# Substitutions in a minibinder against a Flavobacterium DUF1896 protein

Target, a DUF1896 family protein from an unclassified Flavobacterium (possibly one domain of it): MNNNELSYYRLALLSFLKDNHPDLFSDGDFVSERVELAIATYADCRKDGFDHSQAEALANTNLFNGLQFSKYNTLKKIIWEEFEQEIDNDILTTDLLPQCDEIFSQYELTDEFSYTAEFDQLYKELTGSVLIWMENEF

Starting binder, 65 residues: MSELEEEFEQLEDEFMDELERSDDPGALHARYRERLLAVARTPEEEFMARGLIEILGVMAERAER

Folding the sequences together gives this model.
């Protein structure tokens, strides 16, 4: 049991989630499912005749698929750029992230979302929401 | 490519070849687990070895199906 917690796919995923998706970092079922997917991807690739490098690349692609857009870092960046001078960004970001859930839910947050025009709209909505929240809570 | 990475890849290839002929994939996996850990000299190398050991374990489990 404890040996599976030390695999390099698991540690790579956890390191990424800690910085980019703290809510998923704590979701053990999500983490285990993704690690199992990555390992199965690698094994299937190798069985199909692909080399080590090809199998690892696809396994890493599947490990991180759909996770390149970070709600946490987006909100943290907004707080730092627009509101930084008043509060510790990590604490405020953590507190405000659930409050922004409705806004985020209105968009398809693909791995390419930061490069879309919809990102500009999301950024403005989040900035407005943070401002209102701060006026009501402070 | 480092000499360690080449050795890990060679052991993986040998495991896969033997797995095709194995009547006991679990025992085969246990043997290769010992071989991979024997190659690792540092905590970082042991971490890499354990990642590969886990992958071989999945291959062995699937061969038992």
């Amino acid at each position: 049991m404890n040996n599976n917690e030390l695999s390099y796919y698991r540690l790579a995923l956890l390191s990424f989630l800690k910085d980019n998706h703290p809510d998923l970092f704590s979701d053990g079922d999500f983490v285990s499912e993704r690690v199992e997917l990555a390992i199965a991807t690698y094994a299937d690739c190798r069985k199909d005749g692909f080399d080590h490098s090809q199998a690892e690349a696809l396994a890493n692609t599947n490990l991180f698929n759909g996770l390149q857009f970070s709600k946490y870092n987006t909100l943290k960046k907004i707080i730092w750029e627009e509101f930084e001078q008043e509060i510790d960004n990590d604490i405020l970001t953590t507190d405000l992230l659930p409050q922004c859930d409705e806004i985020f839910s209105q968009y398809e947050l693909t791995d390419e979302f930061s490069y879309t025009a919809e990102f500009d709209q999301l950024y403005k909505e989040l900035t407005g929401s943070v401002l209102i929240w701060m006026e009501n809570e402070f | 490519m480092s000499e360690l990475e080449e050795e890990f890849e060679q052991l993986e290839d040998e495991f896969m070849d033997e797995l095709e002929r194995s009547d006991d994939p679990g025992a085969l996996h246990a043997r290769y687990r010992e071989r991979l850990l024997a190659v690792a000299r540092t905590p970082e190398e042991e971490f890499m070895a354990r990642g590969l050991i886990e992958i071989l374990g999945v291959m062995a489990e699937r061969a038992e199906r």

The site was largely helical. On the binder's first helix, Glu9, Glu12, Asp13 and Met16 faced target Tyr42, Arg46 and His52. On its third, Phe47 lay against target Leu6, Ser7, Tyr8 and Leu11, while Glu54, Ile55, Val58, Met59 and Arg62 followed the target helix from Ile39 to Arg46.

All structures and binding effects here are computed, and experiments might show otherwise. Each design was built on and compared with the current lead, initially the starting binder.

## p.Phe47Trp and p.Ile55Leu

This pair was predicted to weaken binding greatly. No reliable pose emerged. The larger indole may have crowded the pocket around target Tyr8, or leucine's different branching may have fitted poorly against target Tyr42.

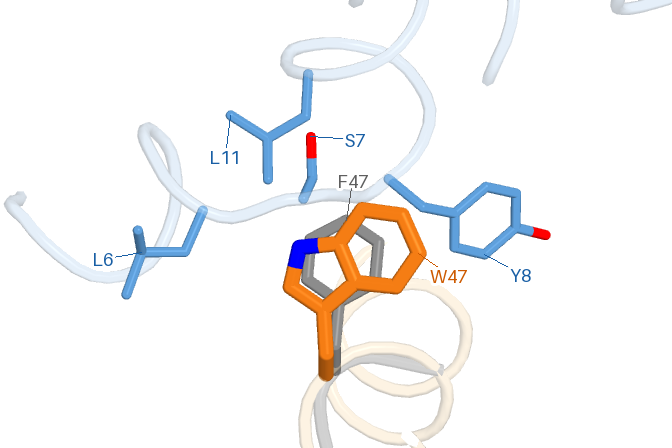
p.Phe47Trp overlaid on the earlier pose near target Leu6, Ser7, Tyr8 and Leu11, with the old side chain gray, the new orange and target residues blue. The close-ups each come from a single predicted structure, whose polar contacts are dashed; some don't hold up in repeat predictions, and the text doesn't count them.

## p.Glu12Pro and p.Asp13Ala

Computed binding fell sharply, leaving the pose uncertain. Both acids had formed salt bridges with target Arg46 and hydrogen bonds with His52. Their replacements could do neither, and proline may also have disrupted the helix.

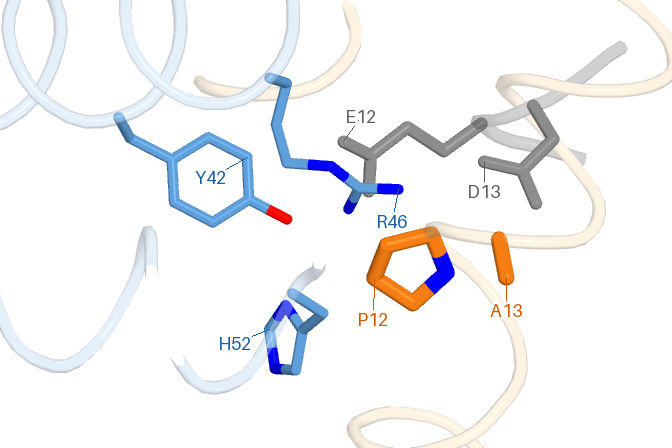
p.Glu12Pro and p.Asp13Ala near target Tyr42, Arg46 and His52.

## p.Glu9Gln and p.Phe47Met

A predicted gain made this design the current lead. Binder Gln9 rested on target His52 as glutamate had, and Met47 retained target Ser7, Tyr8 and Leu11 but not Leu6. Binder Glu12 also lost touch with His52, and Met59 with Tyr42. These losses do not explain the gain, though flexible methionine may have settled more easily than a rigid ring.

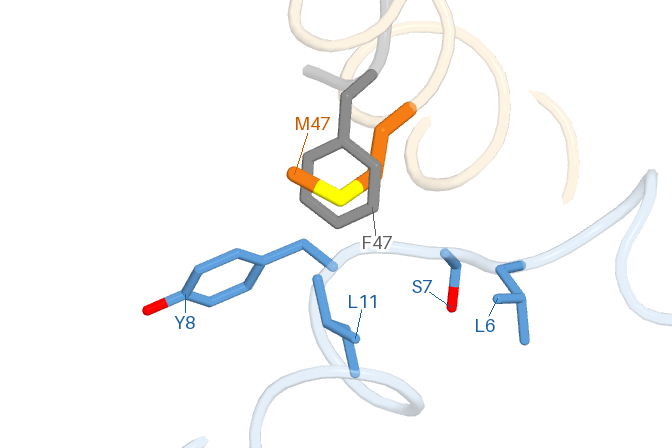
p.Phe47Met near target Leu6, Ser7, Tyr8 and Leu11.

## p.Gln9Leu and p.Arg62Lys

These substitutions were expected to reduce affinity. Binder Leu9 still touched target His52, and Lys62 kept the salt bridge to Asp44. Elsewhere, binder Met59 regained Tyr42, but Asp13 lost its hydrogen bond to His52 and Met47 left Tyr8, perhaps the costlier changes.

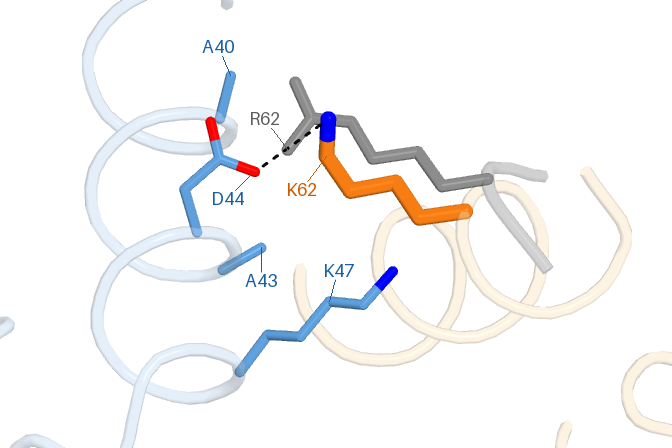
p.Arg62Lys near target Ala40, Ala43, Asp44 and Lys47.

## p.Val58Ile and p.Met59Leu

The result was a large predicted loss, without a dependable pose. Binder Val58 had covered target Ile39 and Ala43, and Met59 had lain across Ala43 and Arg46. Helices meeting over an alanine approach closely, possibly leaving little room for added bulk or branching.

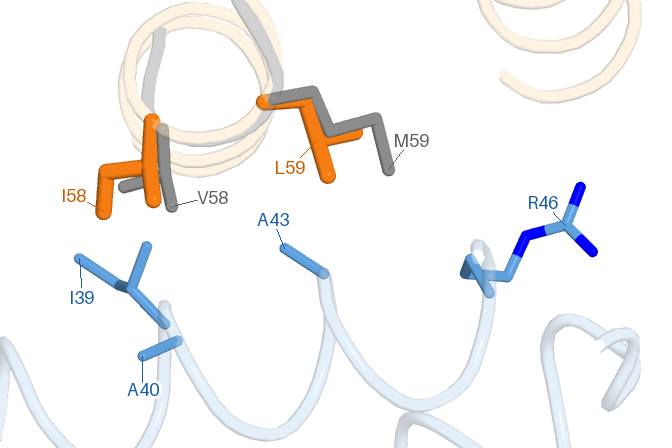
p.Val58Ile and p.Met59Leu overlaid on the earlier pose near target Ile39, Ala40, Ala43 and Arg46.

## p.Asp13Glu and p.Met59Ile

Computed binding dropped steeply, and the binder could not be placed reliably. Glutamate preserved the charge facing target Arg46 but lengthened its reach. Isoleucine, branched near the backbone, may have been unable to follow methionine's path over target Ala43.

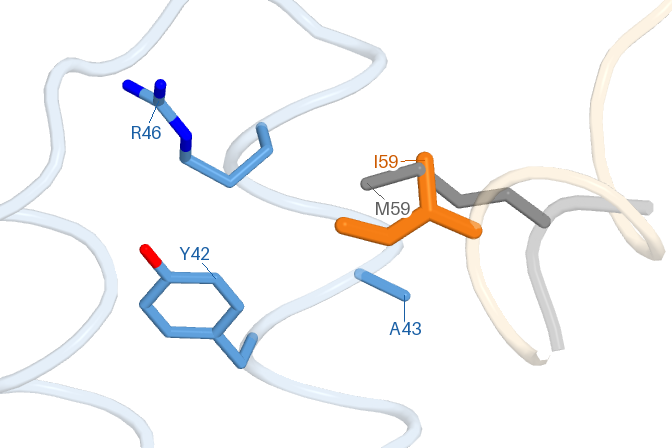
p.Met59Ile near target Tyr42, Ala43 and Arg46.

## p.Ile55Val and p.Arg62Glu

Affinity was expected to be much lower. The model found no convincing pose. Valine offered less surface to target Ile39, Tyr42 and Ala43, while glutamate replaced the salt-bridge partner of target Asp44 with a like charge. Either could have been responsible.

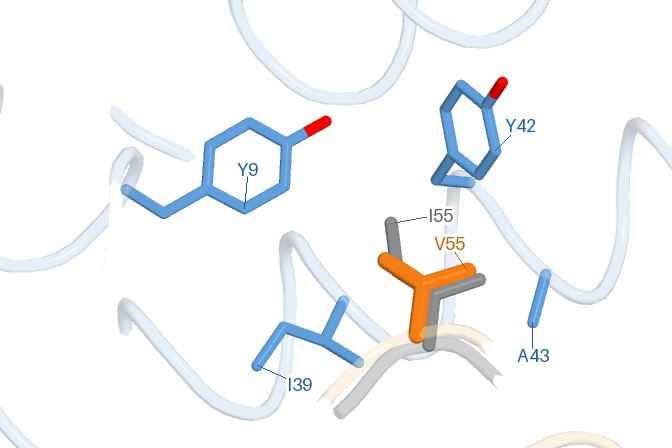
p.Ile55Val near target Tyr9, Ile39, Tyr42 and Ala43.

## p.Glu12Asp and p.Glu54Asp

Shortening both acids was predicted to weaken binding markedly. The pose shifted: binder residue 12 exchanged target Tyr42 and Arg46 for a hydrogen bond to Ser7 and a salt bridge to Arg10. Binder Asp54 lost Ile39, Asp13 its bond to His52, and Met47 its contact with Tyr8. Charge alone apparently could not preserve the arrangement.

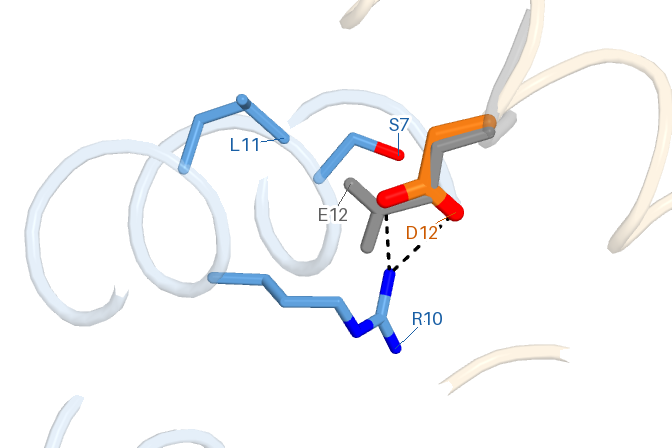
p.Glu12Asp near target Ser7, Arg10 and Leu11, with the old binder overlaid on the new pose.

## p.Asp13Leu and p.Arg50Asn

A large predicted loss followed, with no trustworthy pose. Leucine could not reproduce the polar bonds from binder Asp13 to target Arg46 and His52. Asparagine may have been too short to reach the backbone of target Asn4, which Arg50 had hydrogen-bonded.

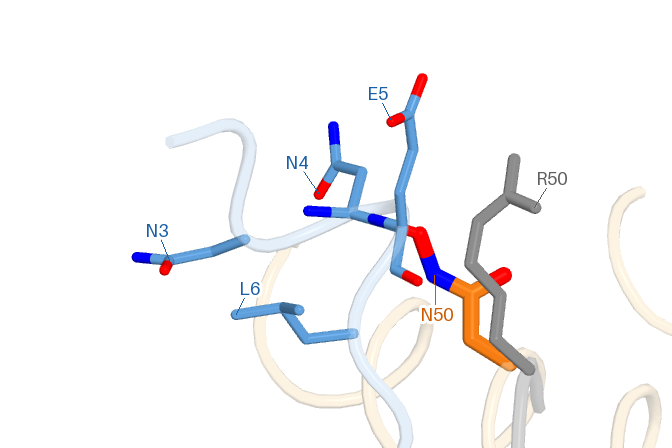
p.Arg50Asn near target Asn3, Asn4, Glu5 and Leu6.

## p.Gln9Ala and p.Met16Ala

Computed binding went far down, and the pose became uncertain. Binder Gln9 had leaned on target His52, and Met16 on Arg46. Trimming both to methyl groups probably removed useful packing around the neighboring salt bridges.

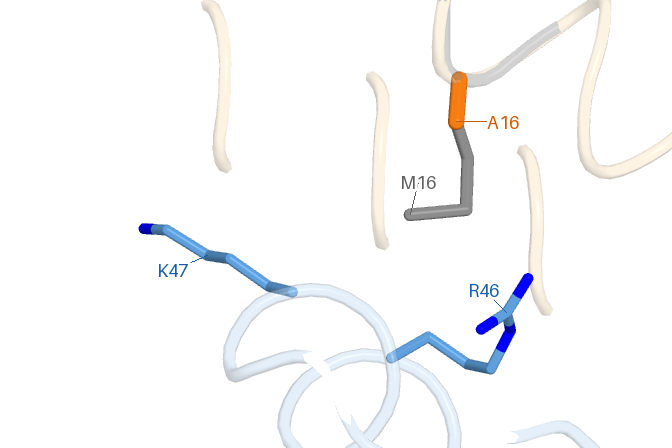
p.Met16Ala overlaid on the earlier pose near target Arg46 and Lys47.

## p.Glu12Asp and p.Met59Phe

This design was expected to reduce affinity severely. No pose was well supported. Aspartate again shortened the reach toward target Tyr42 and Arg46, and phenylalanine may have been too bulky over target Ala43.

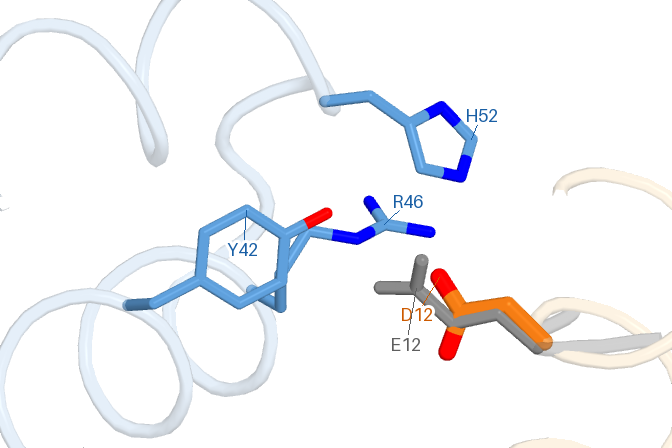
p.Glu12Asp overlaid on the earlier pose near target Tyr42, Arg46 and His52.

## p.Met16Phe and p.Ile55Met

The predicted loss was large, and placement of the binder unreliable. Both positions stayed hydrophobic, suggesting that shape mattered. A ring might have crowded target Arg46, or methionine might have missed isoleucine's compact fit against target Ile39, Tyr42 and Ala43.

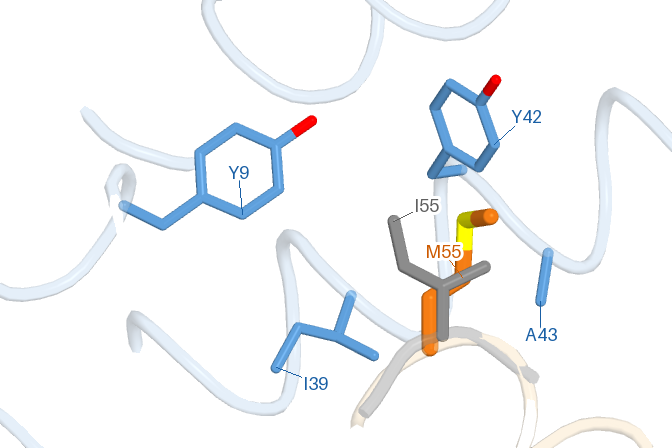
p.Ile55Met overlaid on the earlier pose near target Tyr9, Ile39, Tyr42 and Ala43.

## p.Leu4Val and p.Gln10Arg

Computed binding went up, and this design became the current lead. Neither first-helix position touched the target consistently before or after, so contacts offer no explanation. An indirect effect on the binder's helix or charge was possible.

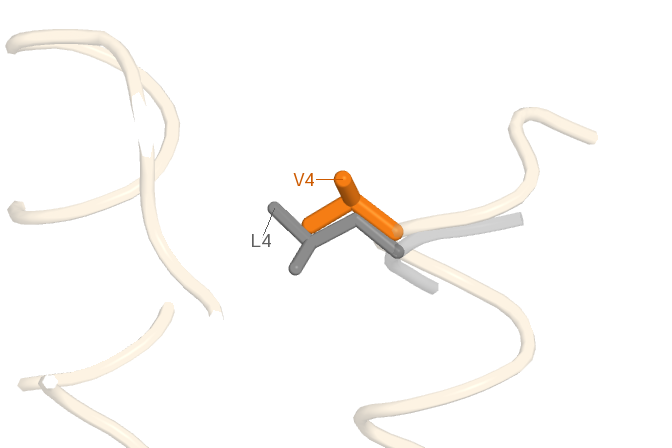
p.Leu4Val, with no target residue close enough to draw.

## p.Glu6Ala and p.Glu12Asp

The pair was predicted to weaken binding. Binder position 6 made no lasting contact in either form. In an altered pose, Asp12 again engaged target Ser7 and Arg10 instead of Tyr42 and Arg46. That recurrence suggested that glutamate's length helped hold the original orientation.

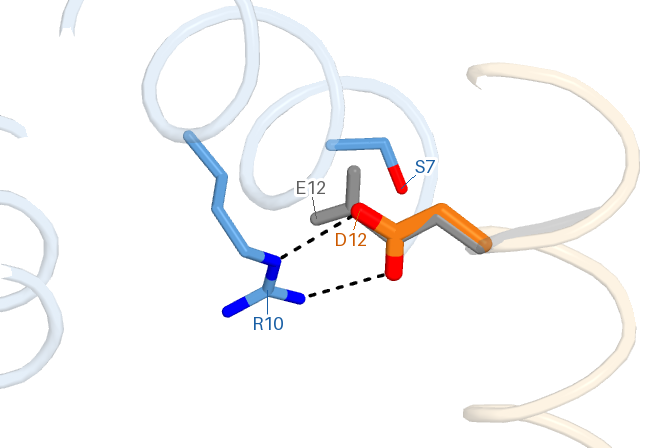
p.Glu12Asp near target Ser7 and Arg10, with the old binder overlaid on the new pose.

## p.Met48Arg and p.Gly51Ala

These substitutions were expected to enhance affinity, and both entered the current lead. Binder Met48 had made no stable contact, whereas Arg48 lay against target Tyr8 and formed a salt bridge with Glu56. Gly51 had only grazed target Ser7, while Ala51 met Tyr9 and may also have steadied the helix. Binder Arg50 gained contact with Ser7 as well. Either substitution, or both, could account for the gain.

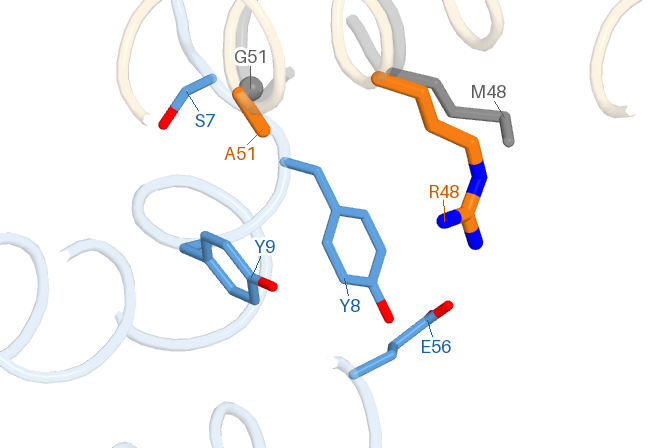
p.Gly51Ala and p.Met48Arg near target Ser7, Tyr8, Tyr9 and Glu56.

## p.Asp13Glu and p.Arg50Val

Computed binding was essentially unchanged, and the current lead stayed. Binder Glu13 kept the salt bridge to target Arg46 but lost the hydrogen bond to His52. Val50 still touched target Glu5 and Ser7, without bonding to Asn4, and Met47 regained Leu6. Glu13 was thus tolerable here, which cast suspicion on its earlier companion, p.Met59Ile.

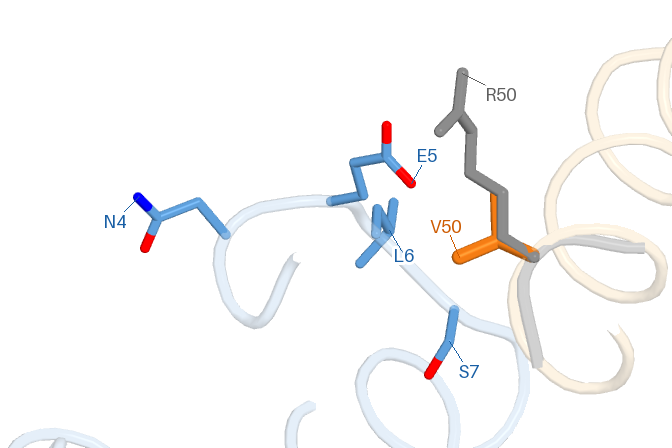
p.Arg50Val near target Asn4, Glu5, Leu6 and Ser7.

## p.Arg50Glu and p.Ile55Gln

Binding was predicted to weaken drastically. No credible pose remained. Glutamate would bring a like charge toward target Glu5, and glutamine a polar amide into the nonpolar patch of target Ile39, Tyr42 and Ala43. Both were plausible penalties.

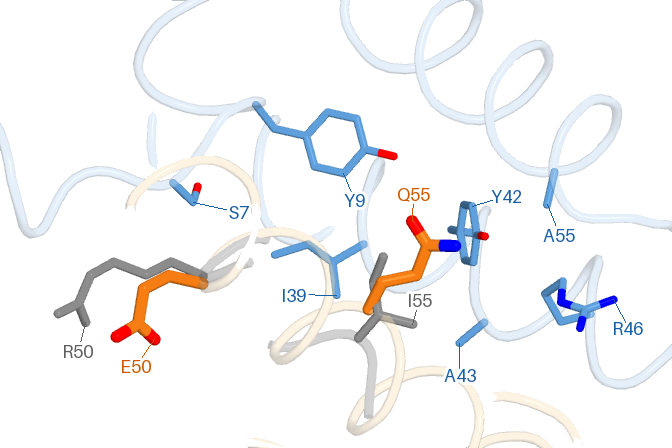
p.Ile55Gln and p.Arg50Glu overlaid on the earlier pose near target Ser7, Tyr9, Ile39, Tyr42, Ala43 and Arg46.

## p.Gln9Glu and p.Met16Phe

This combination brought a large predicted loss and an uncertain pose. Glu9 had been accommodated beside target His52 in the starting binder, so the ring replacing Met16 against target Arg46 was the likelier cause, although it was never tested alone.

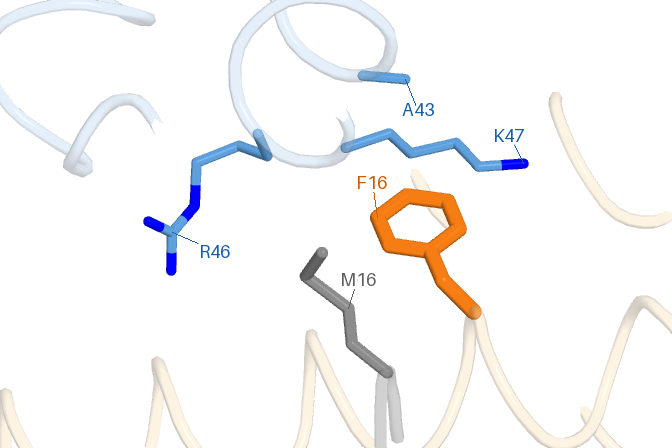
p.Met16Phe near target Ala43, Arg46 and Lys47.

## The final design and what the target favors

The best design carried p.Leu4Val, p.Glu9Gln, p.Gln10Arg, p.Phe47Met, p.Met48Arg and p.Gly51Ala. Its predicted binding was far stronger than that of the starting binder, with a confidently modelled interface.

Final binder: MSEVEEEFQRLEDEFMDELERSDDPGALHARYRERLLAVARTPEEEMRARALIEILGVMAERAER

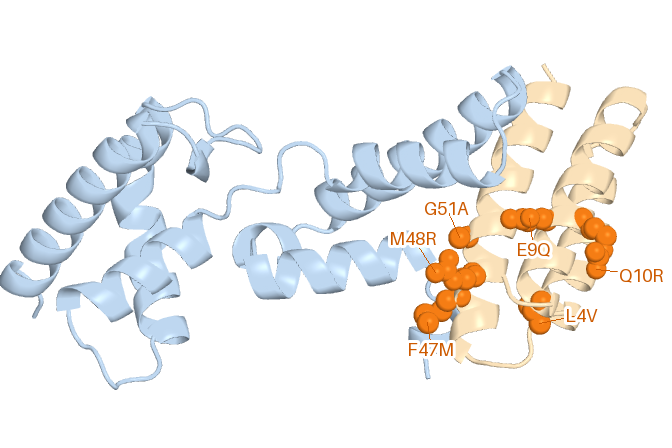
The final complex, with the target pale blue, the binder pale orange and side chains differing from the start as orange spheres.

Because substitutions came in pairs, individual preferences remain inferences. On the binder's first helix, the predictions favored acids facing target Arg46: glutamate at 12, long enough also to bond with Tyr42, and aspartate or glutamate at 13. Gln9 and Met16 flanked them, resting on target His52 and Arg46.

On the third helix, the predictions favored closely fitted nonpolar side chains, Ile55, Val58 and Met59, over the target surface around Ile39, Tyr42 and Ala43, with Glu54 alongside. Binder Met47 packed against target Leu11 and made a backbone hydrogen bond with Tyr8, while small Ala51 met Tyr9. Binder Arg48 and Arg62 complemented target Glu56 and Asp44, and position 50 accepted arginine or valine.

The predictions argued against shortening binder Glu12, removing the acid at 13, placing aromatic rings at 16 or 59, or introducing acids at 50 or 62. Every design that replaced Ile55, Val58 or Met59, even conservatively, showed a large predicted loss.